# Shaping a nanobody against a LytR/AlgR family regulator

The target is a LytR/AlgR family response regulator transcription factor from Flavihumibacter, and the sequence used here may be a single domain of it.

Target sequence: MRKDIFISSQNRIIRIKPEDIVLVEATREYRQIKTTSKNYLVHTPIIKLESILYPHGFLRVHRKFIIPISRISHVERKHVFLDDLEIPIGYSFYKNFLKQLDILL

Starting nanobody: QVQLVESGGALVQPGGSLRLSCAASGFTRGIIIMRWYRQAPGKEREWVAGMLRRQDYKSYEDSVKGRFTISRDDARNTVYLQMNSLKPEDTAVYYCNVDGRGEYWGQGTQVTVSS

This is the structural model for those sequences.
């Protein structure tokens, strides 16, 4: 399993550790990869980022958001929380999201 | 809207110590990442340290590891940077940065390390 991700930014190829990624947020023009160090802007489509990040324990929860499972504090009525940060779970993403969590009853 | 005010920048001798503070006000509920950056004259702004607000996770730029410590006081909405064993190359304007679904910057505080 690869431990690091590489992105192209401002004429450099930059190594990013998946464990440093806190949140991926899409806008109309770019995807912002928010890390514990810097934020990085990429033009990579969110569906491609989703496929790259999935083996590293990330789930797409919204048309605009990909999150690391490891940073989920709780889930409440179609919202996932990264500590105090509330992220909506998109309608079409909800069933798959719950399926991926391996919830113990 | 989040407002950030840094303080604690000073002139200090090499080998000395200094603690920077960054007080956050306004809508702080969405902040999950807290960081320090610095910018020396004629250079680009560079990341120095970062931490998560609620989890015990901290990271540092290689040149400051072991010398600098980022920390927070959640009750006061304040982030700190403890700077030990200061060197002339640490001379810069230090900026506080917070992030979540919005990213905010302070105006900076000057640190000068000189004999």

The site on the target combines hydrophobic strand residues (Val22, Phe65, Leu82, Leu85), a polar stretch from Lys34 to Asn39, and an acidic loop at Asp83 and Asp84.

Every structure and every effect on binding described here is computed, not measured. Numbering runs sequentially along each chain and follows no antibody scheme. Each step mutates the baseline, the best nanobody so far, and residues belong to the nanobody unless marked as the target's.

## Arg101Ile

What happens when a CDR3 arginine becomes isoleucine? Arg101Ile is computed to be favorable and joins the baseline. Both side chains rest on target Phe65 and Leu85, though isoleucine gives up a hydrogen bond to the target's Glu86 backbone. Elsewhere, Gln55 and Tyr57 gain hydrogen bonds to target Asp83 and Thr36, respectively. Isoleucine's shape may suit this nonpolar patch.

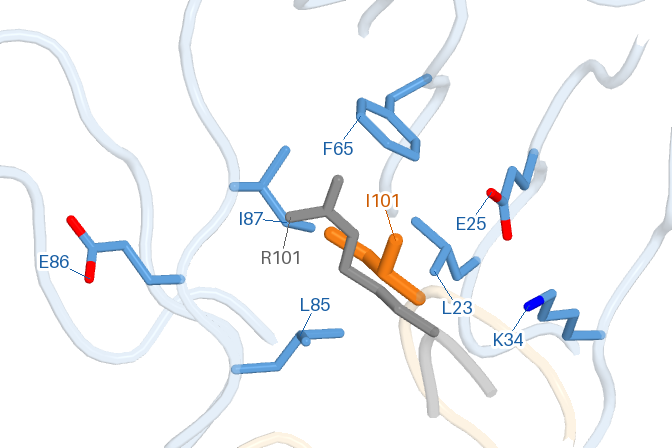
Arg101Ile, with the old side chain gray and the new one orange, near target Phe65, Leu85 and Glu86 in blue. In every panel, a dashed line is a polar contact in that particular model; the text counts only contacts that most of the models share.

## Gly50Phe/Ser59Gly

How does CDR2 respond to gaining one side chain and losing another? Gly50Phe/Ser59Gly is computed to be strongly unfavorable and is dropped. Phe50 presses on target Thr36, which glycine only grazed, while Leu52 loses its packing there and Tyr57 its hydrogen bond. Gly59 loses serine's faint contacts. The ring may crowd its neighbors, although either mutation could be responsible.

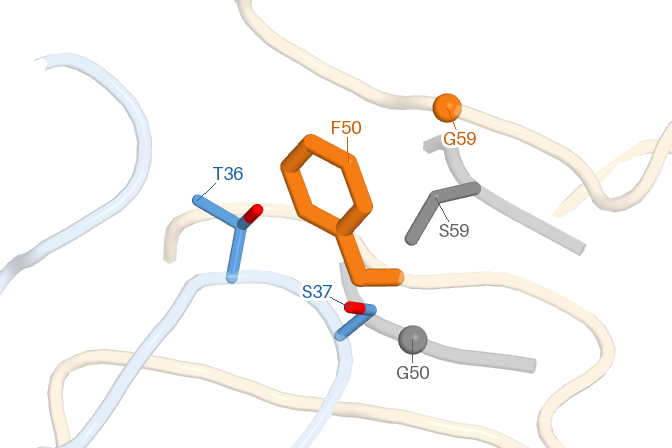
Gly50Phe/Ser59Gly beside target Thr36 and Ser37.

## Ile33Met/Tyr57Asn

What does Ile33Met/Tyr57Asn do across CDR1 and CDR2? The pair is computed to be about neutral, so the baseline stands. Met33 keeps isoleucine's contact with target Val22 and also reaches target Lys34. Asn57 loses tyrosine's packing and hydrogen bond at target Thr36. A gain may offset a loss, or both changes may matter little.

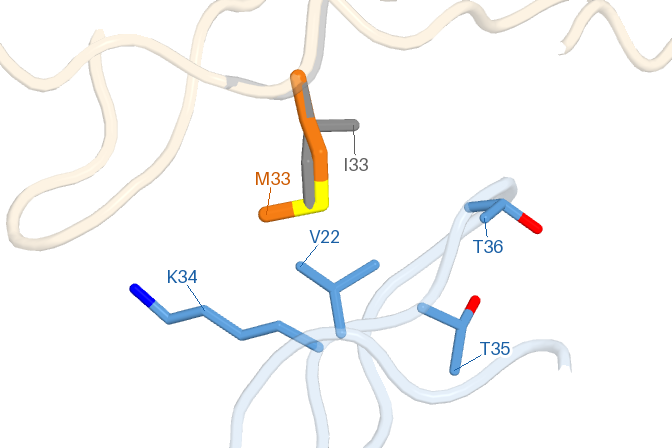
Ile33Met with target Val22, Lys34 and Thr36.

## Tyr57Phe/Asp99Glu

What follows from removing a hydroxyl and lengthening an acid? Tyr57Phe/Asp99Glu is computed to be unfavorable and is set aside. Phe57 still lies against target Thr36 but cannot hydrogen-bond to it. In CDR3, Glu99 keeps aspartate's salt bridge to target Lys34 and hydrogen bond to target Asn39, while Ile32 in CDR1 slips off target Val22. Either the missing hydroxyl or a shift to fit the longer acid could explain the cost.

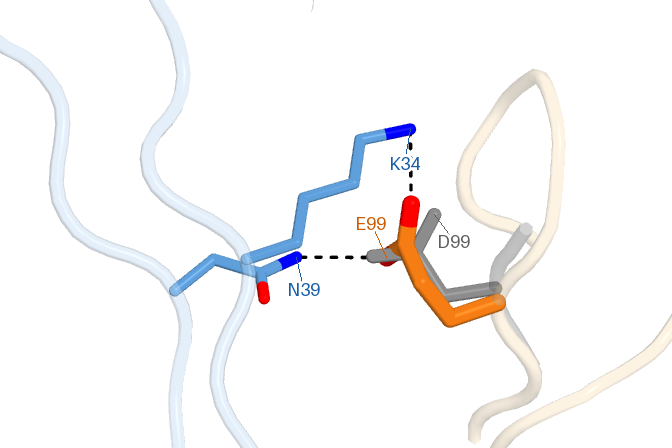
Asp99Glu with target Lys34 and Asn39.

## Ser59Val/Gly100Asp

How does Ser59Val/Gly100Asp fare? It is computed to be highly unfavorable, and neither mutation is kept. In the baseline, Ser59 only brushes target Thr36 and Ser37, while the backbone of Gly100 in CDR3 hydrogen-bonds to target Lys34. The variant has no reliable modelled position on the target, so its contacts are unknown. One possibility is that CDR3 needs glycine's small size or flexibility.

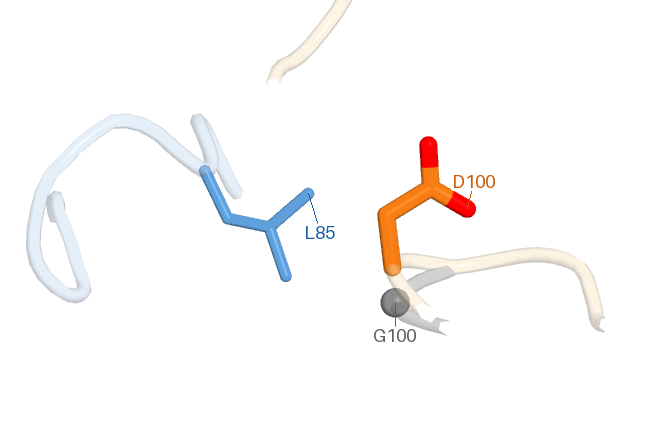
Gly100Asp with target Leu85.

## Leu52Glu/Ile101Val

What if CDR2 gains an acid while CDR3 loses a methyl group? Leu52Glu/Ile101Val is computed to be unfavorable, leaving the baseline unchanged. Glu52 keeps leucine's contact with target Thr36, reaches target Val22 and forms a salt bridge with target Arg71. Val101 still meets target Phe65 and Leu85, and its backbone bonds to target Lys34. However, Gln55 and Tyr57 lose their hydrogen bonds to target Asp83 and Thr36. Partly burying a charge may cost more than the bridge repays.

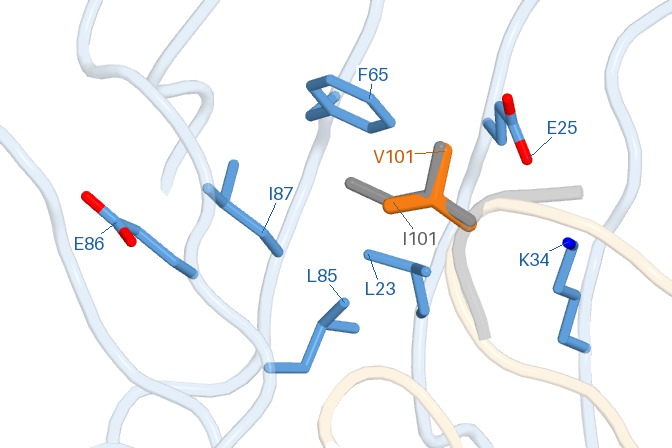
Ile101Val near target Lys34, Phe65 and Leu85.

## Ile33Thr/Ile101Leu

What comes of replacing two isoleucines? Ile33Thr/Ile101Leu is computed to be unfavorable and is discarded. The smaller, polar Thr33 contacts target Thr36 instead of target Val22. Leu101 stays against target Phe65 and Leu85 and adds a backbone bond to target Lys34, while Glu103 loses its hydrogen bond to target Asn39. Less hydrophobic cover on target Val22 is a plausible cause, but the pair does not isolate it.

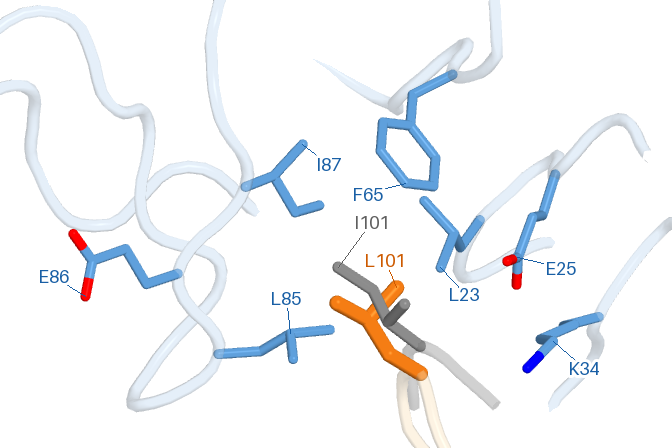
Ile101Leu near target Lys34, Phe65 and Leu85.

## Ile33Lys/Leu52Phe

How do a positive charge and a ring affect two packing positions? Ile33Lys/Leu52Phe is computed to be strongly unfavorable, so the baseline holds. Ile33 and Leu52 originally sit on target Val22 and Thr36, respectively, and the variant cannot be placed with confidence. Lysine would be a poor partner for a nonpolar valine, and phenylalanine may be too bulky, but both explanations are inferences.

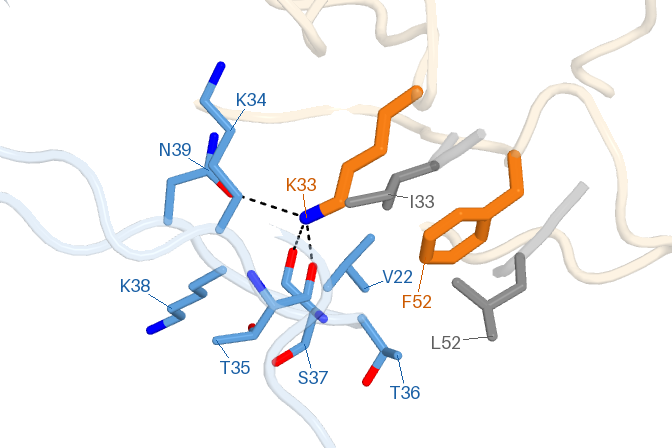
Ile33Lys/Leu52Phe with target Val22 and the target stretch from Lys34 to Asn39.

## Asp99Thr/Gly102Leu

What is the effect of Asp99Thr/Gly102Leu in CDR3? The computed effect is very unfavorable, and the pair is dropped. Threonine loses aspartate's salt bridge to target Lys34 and hydrogen bond to target Asn39. Leu102 finds no lasting contact where glycine had only faint ones. Arg35 and Tyr37 gain bonds to the target backbone, while Gln55 and Tyr57 lose bonds to target Asp83 and Thr36. The missing charge pair is the likeliest cause, though Leu102 may contribute.

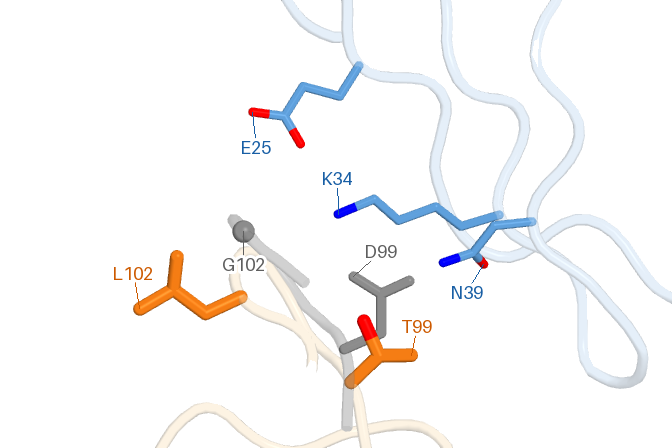
Asp99Thr/Gly102Leu with target Glu25, Lys34 and Asn39.

## Arg35Lys

Does it matter which basic residue occupies this CDR1 position? Arg35Lys is computed to be unfavorable, so arginine stays. Both residues hydrogen-bond to the backbone of target Thr35 and Ser37, and to target Asn39. Lysine loses the packing against target Lys38, however, and Tyr57 and Glu103 lose bonds to target Thr36 and Asn39. Since the charge is unchanged, arginine's reach and broad, flat tip probably fit this loop better.

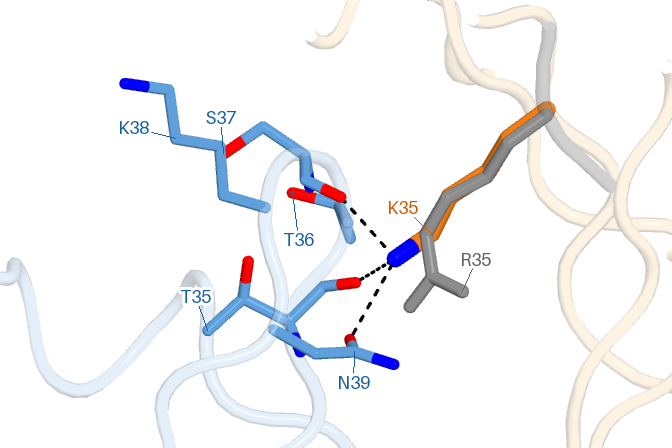
Arg35Lys beside the target stretch from Thr35 to Asn39.

## Ser59Tyr/Gly102Ala

What do larger residues do at the edges of the interface? Ser59Tyr/Gly102Ala is computed to be unfavorable and is not kept. Tyr59 settles against target Thr36, which serine only skimmed, and Ala102 remains marginal near target Lys34. Gln55 and Tyr57 lose their hydrogen bonds to target Asp83 and Thr36. The added ring may compete with Tyr57 for the same surface.

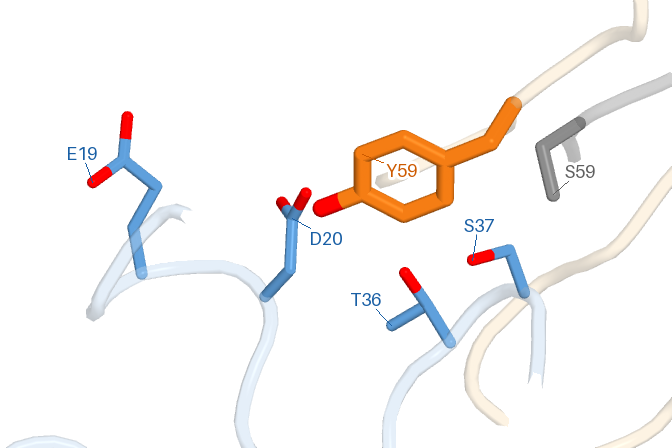
Ser59Tyr near target Asp20, Thr36 and Ser37.

## Met51Gln/Gly102Glu

Does added polarity at two peripheral positions make a difference? Met51Gln/Gly102Glu is computed to be roughly neutral, and the baseline is retained. Gln51 in CDR2 loses methionine's slight touch on target Thr36, and Glu102 hardly reaches target Lys34. Tyr57 switches its hydrogen bond from target Thr36 to target Asp20. Gln55 and Glu103 lose theirs to target Asp83 and Asn39, which suggests that these bonds alone do not decide an outcome.

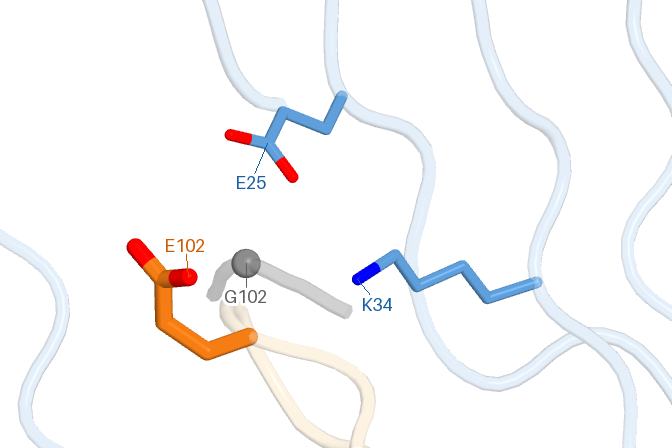
Gly102Glu with target Glu25 and Lys34.

## Arg35Tyr/Gly100Leu

Where does Arg35Tyr/Gly100Leu take the design? It is computed to be strongly unfavorable and is discarded. The pair replaces both the arginine that bonds to target Thr35, Ser37 and Asn39 and the glycine whose backbone bonds to target Lys34. No dependable arrangement of the complex emerges. Disturbing both holds on the polar stretch could explain this, but their shares are unknown.

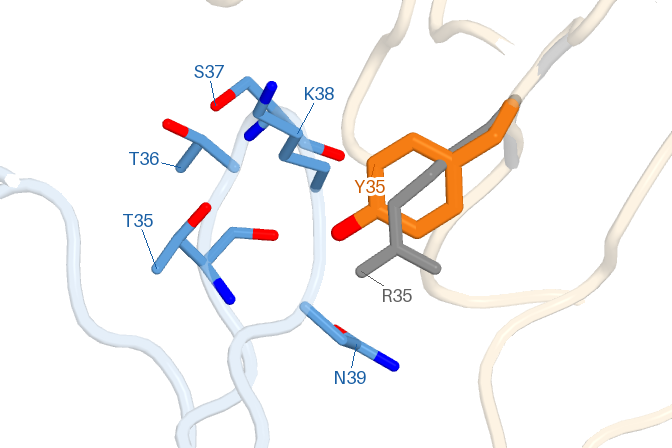
Arg35Tyr, with the variant laid onto the earlier design's pose, beside target Thr35 to Asn39.

## Ile32Leu/Gly102Lys

What happens when a CDR1 side chain changes its branching and CDR3 gains a lysine? Ile32Leu/Gly102Lys is computed to be favorable, and both mutations enter the baseline. Leu32 keeps isoleucine's contacts with target Val22 and Leu85 and adds target Leu82 and Asp83. Nearby, Arg29 and the Gly30 backbone engage target Asp84, although Tyr57 and Glu103 lose hydrogen bonds. Lys102 only grazes target Lys34, so a better seated CDR1 is the likelier explanation, though neither mutation is tested alone.

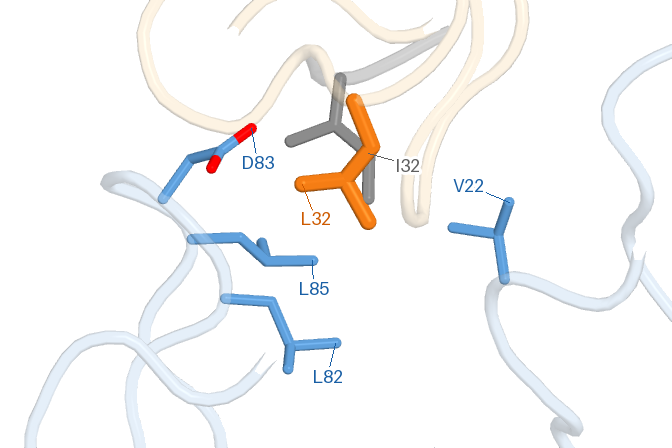
Ile32Leu among target Val22, Leu82, Asp83 and Leu85.

## Arg35Leu/Glu103Lys

How does the new baseline respond to Arg35Leu/Glu103Lys? The change is computed to be highly unfavorable and is not carried forward. Leucine's side chain cannot make arginine's hydrogen bonds to the target's polar stretch, whereas Glu103 in CDR3 has only a glancing contact with target Asn39 to lose. The variant's placement is uncertain. Losing Arg35 is the more obvious explanation, but the charge reversal may also count.

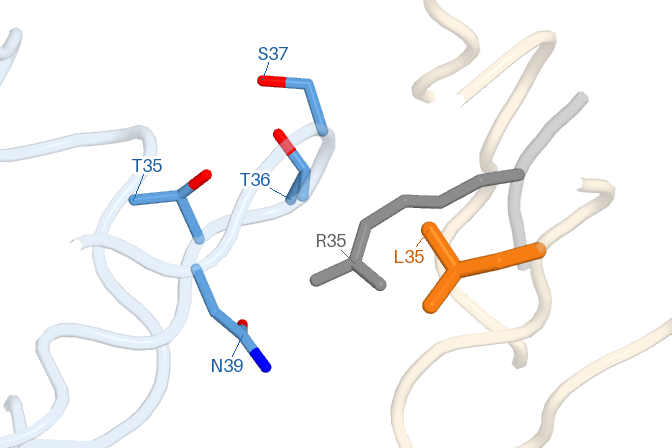
Arg35Leu with target Thr35, Thr36, Ser37 and Asn39.

## Arg29Glu/Ile31Met

What does Arg29Glu/Ile31Met do in CDR1? It is computed to be unfavorable, so the baseline stays. Arg29 lies against target Asp84 and hydrogen-bonds to its backbone, whereas Glu29 scarcely touches it. Met31 loses isoleucine's faint contact with that same aspartate, and Gly30 loses its backbone bond to it. Repulsion between the acids may push the loop away.

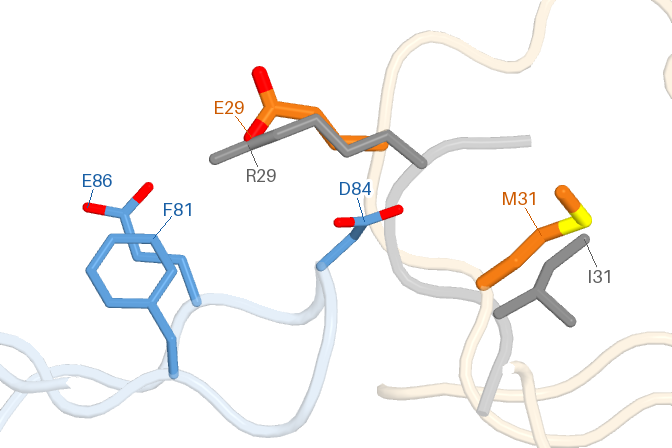
Arg29Glu/Ile31Met near target Phe81, Asp84 and Glu86.

## Arg29Phe/Ile101Arg

What if arginine leaves position 29 and returns to position 101? Arg29Phe/Ile101Arg is computed to be about neutral and is not adopted. Phe29 keeps the packing on target Asp84 without the hydrogen bond. Arg101 preserves isoleucine's contacts with target Lys34, Phe65 and Leu85 and adds a salt bridge to target Glu25, which the starting design lacks. Isoleucine's earlier advantage may therefore depend on context, or the two mutations may offset each other.

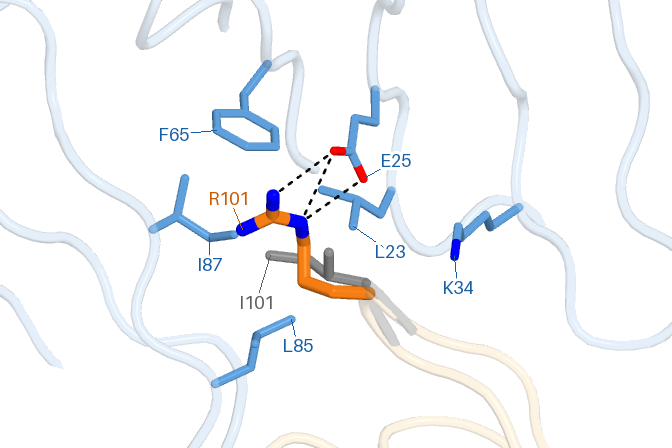
Ile101Arg with target Glu25, Lys34, Phe65 and Leu85.

## Met34Leu/Arg54Tyr

How does Met34Leu/Arg54Tyr compare with the baseline? The pair is computed to be favorable, and both mutations are kept. In CDR2, Arg54 rests on target Asp83, while Tyr54 spans target Asp83 and Asp84 and hydrogen-bonds to the latter. Leu32 loses contact with target Asp83, as do Leu52 and Gln55 with target Arg71. Tyrosine's ring and hydroxyl plausibly suit the acidic loop. Neither residue at nanobody position 34 steadily contacts the target, but an indirect effect remains possible.

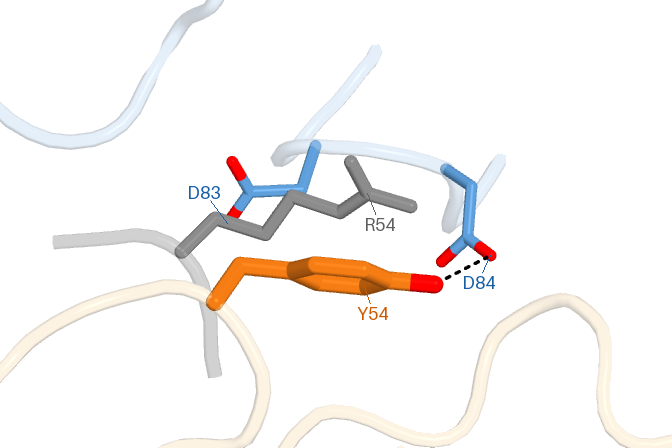
Arg54Tyr beside target Asp83 and Asp84.

## Gly30Asp

What results from giving a CDR1 glycine an acidic side chain? Gly30Asp is computed to be strongly unfavorable, and glycine stays. Asp30 leans on target Leu85 but loses the backbone hydrogen bond to target Asp84. Gln55 regains its bond to target Arg71 without making up the difference. The aspartate may be repelled by the target's acidic loop, or may prevent a backbone shape that glycine allows.

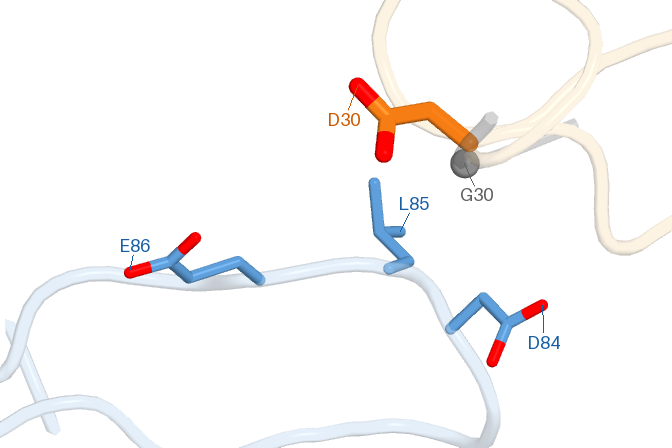
Gly30Asp near target Asp84, Leu85 and Glu86.

## The resulting design

The best design carries Ile32Leu/Met34Leu/Arg54Tyr/Arg101Ile/Gly102Lys. Together these mutations are computed to be strongly favorable relative to the start, and the interface is predicted with confidence.

Final nanobody: QVQLVESGGALVQPGGSLRLSCAASGFTRGILILRWYRQAPGKEREWVAGMLRYQDYKSYEDSVKGRFTISRDDARNTVYLQMNSLKPEDTAVYYCNVDGIKEYWGQGTQVTVSS

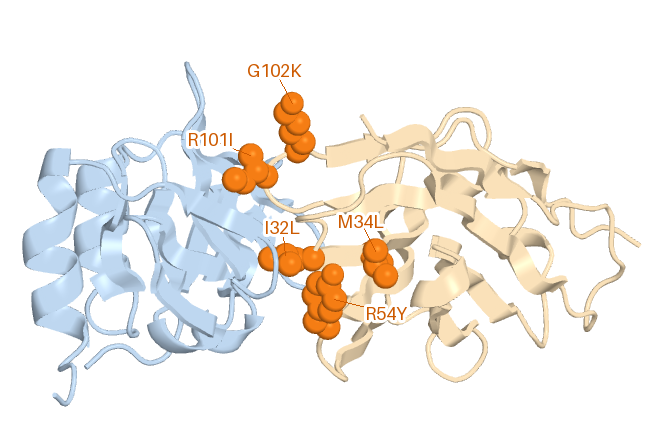
The whole final complex, with the target pale blue, the nanobody pale orange and the side chains that differ from the start as orange spheres.

## What this target wants from a binder

Along the target's polar stretch, the predictions favor Arg35 for bonding to the loop backbone, Asp99 for pairing with target Lys34, and glycine at position 100. The case for Arg35 is the most direct, since even lysine falls short as a single mutation.

On the hydrophobic strands, they favor medium-sized aliphatic side chains: Leu32 against target Leu82 and Leu85, Ile33 against target Val22, and Ile101 against target Phe65 and Leu85. Arginine at 101 appears tolerable alongside Phe29, where it also reaches target Glu25.

At the acidic loop, they favor Gly30 with its backbone hydrogen bond, a large side chain such as arginine at 29, and Tyr54, which is tested only together with Leu34. Leu52 and Tyr57 cover target Thr36, and the framework's Trp47 rests on target Ser37 and Lys38.

The predictions argue against an acid at position 30 and, less directly, at 29. Paired mutations also caution against polar residues at 33, extra rings around target Thr36, and replacing Asp99 or Gly100. Several variants gain contacts and still lose predicted binding, so each new contact should be weighed against those it displaces.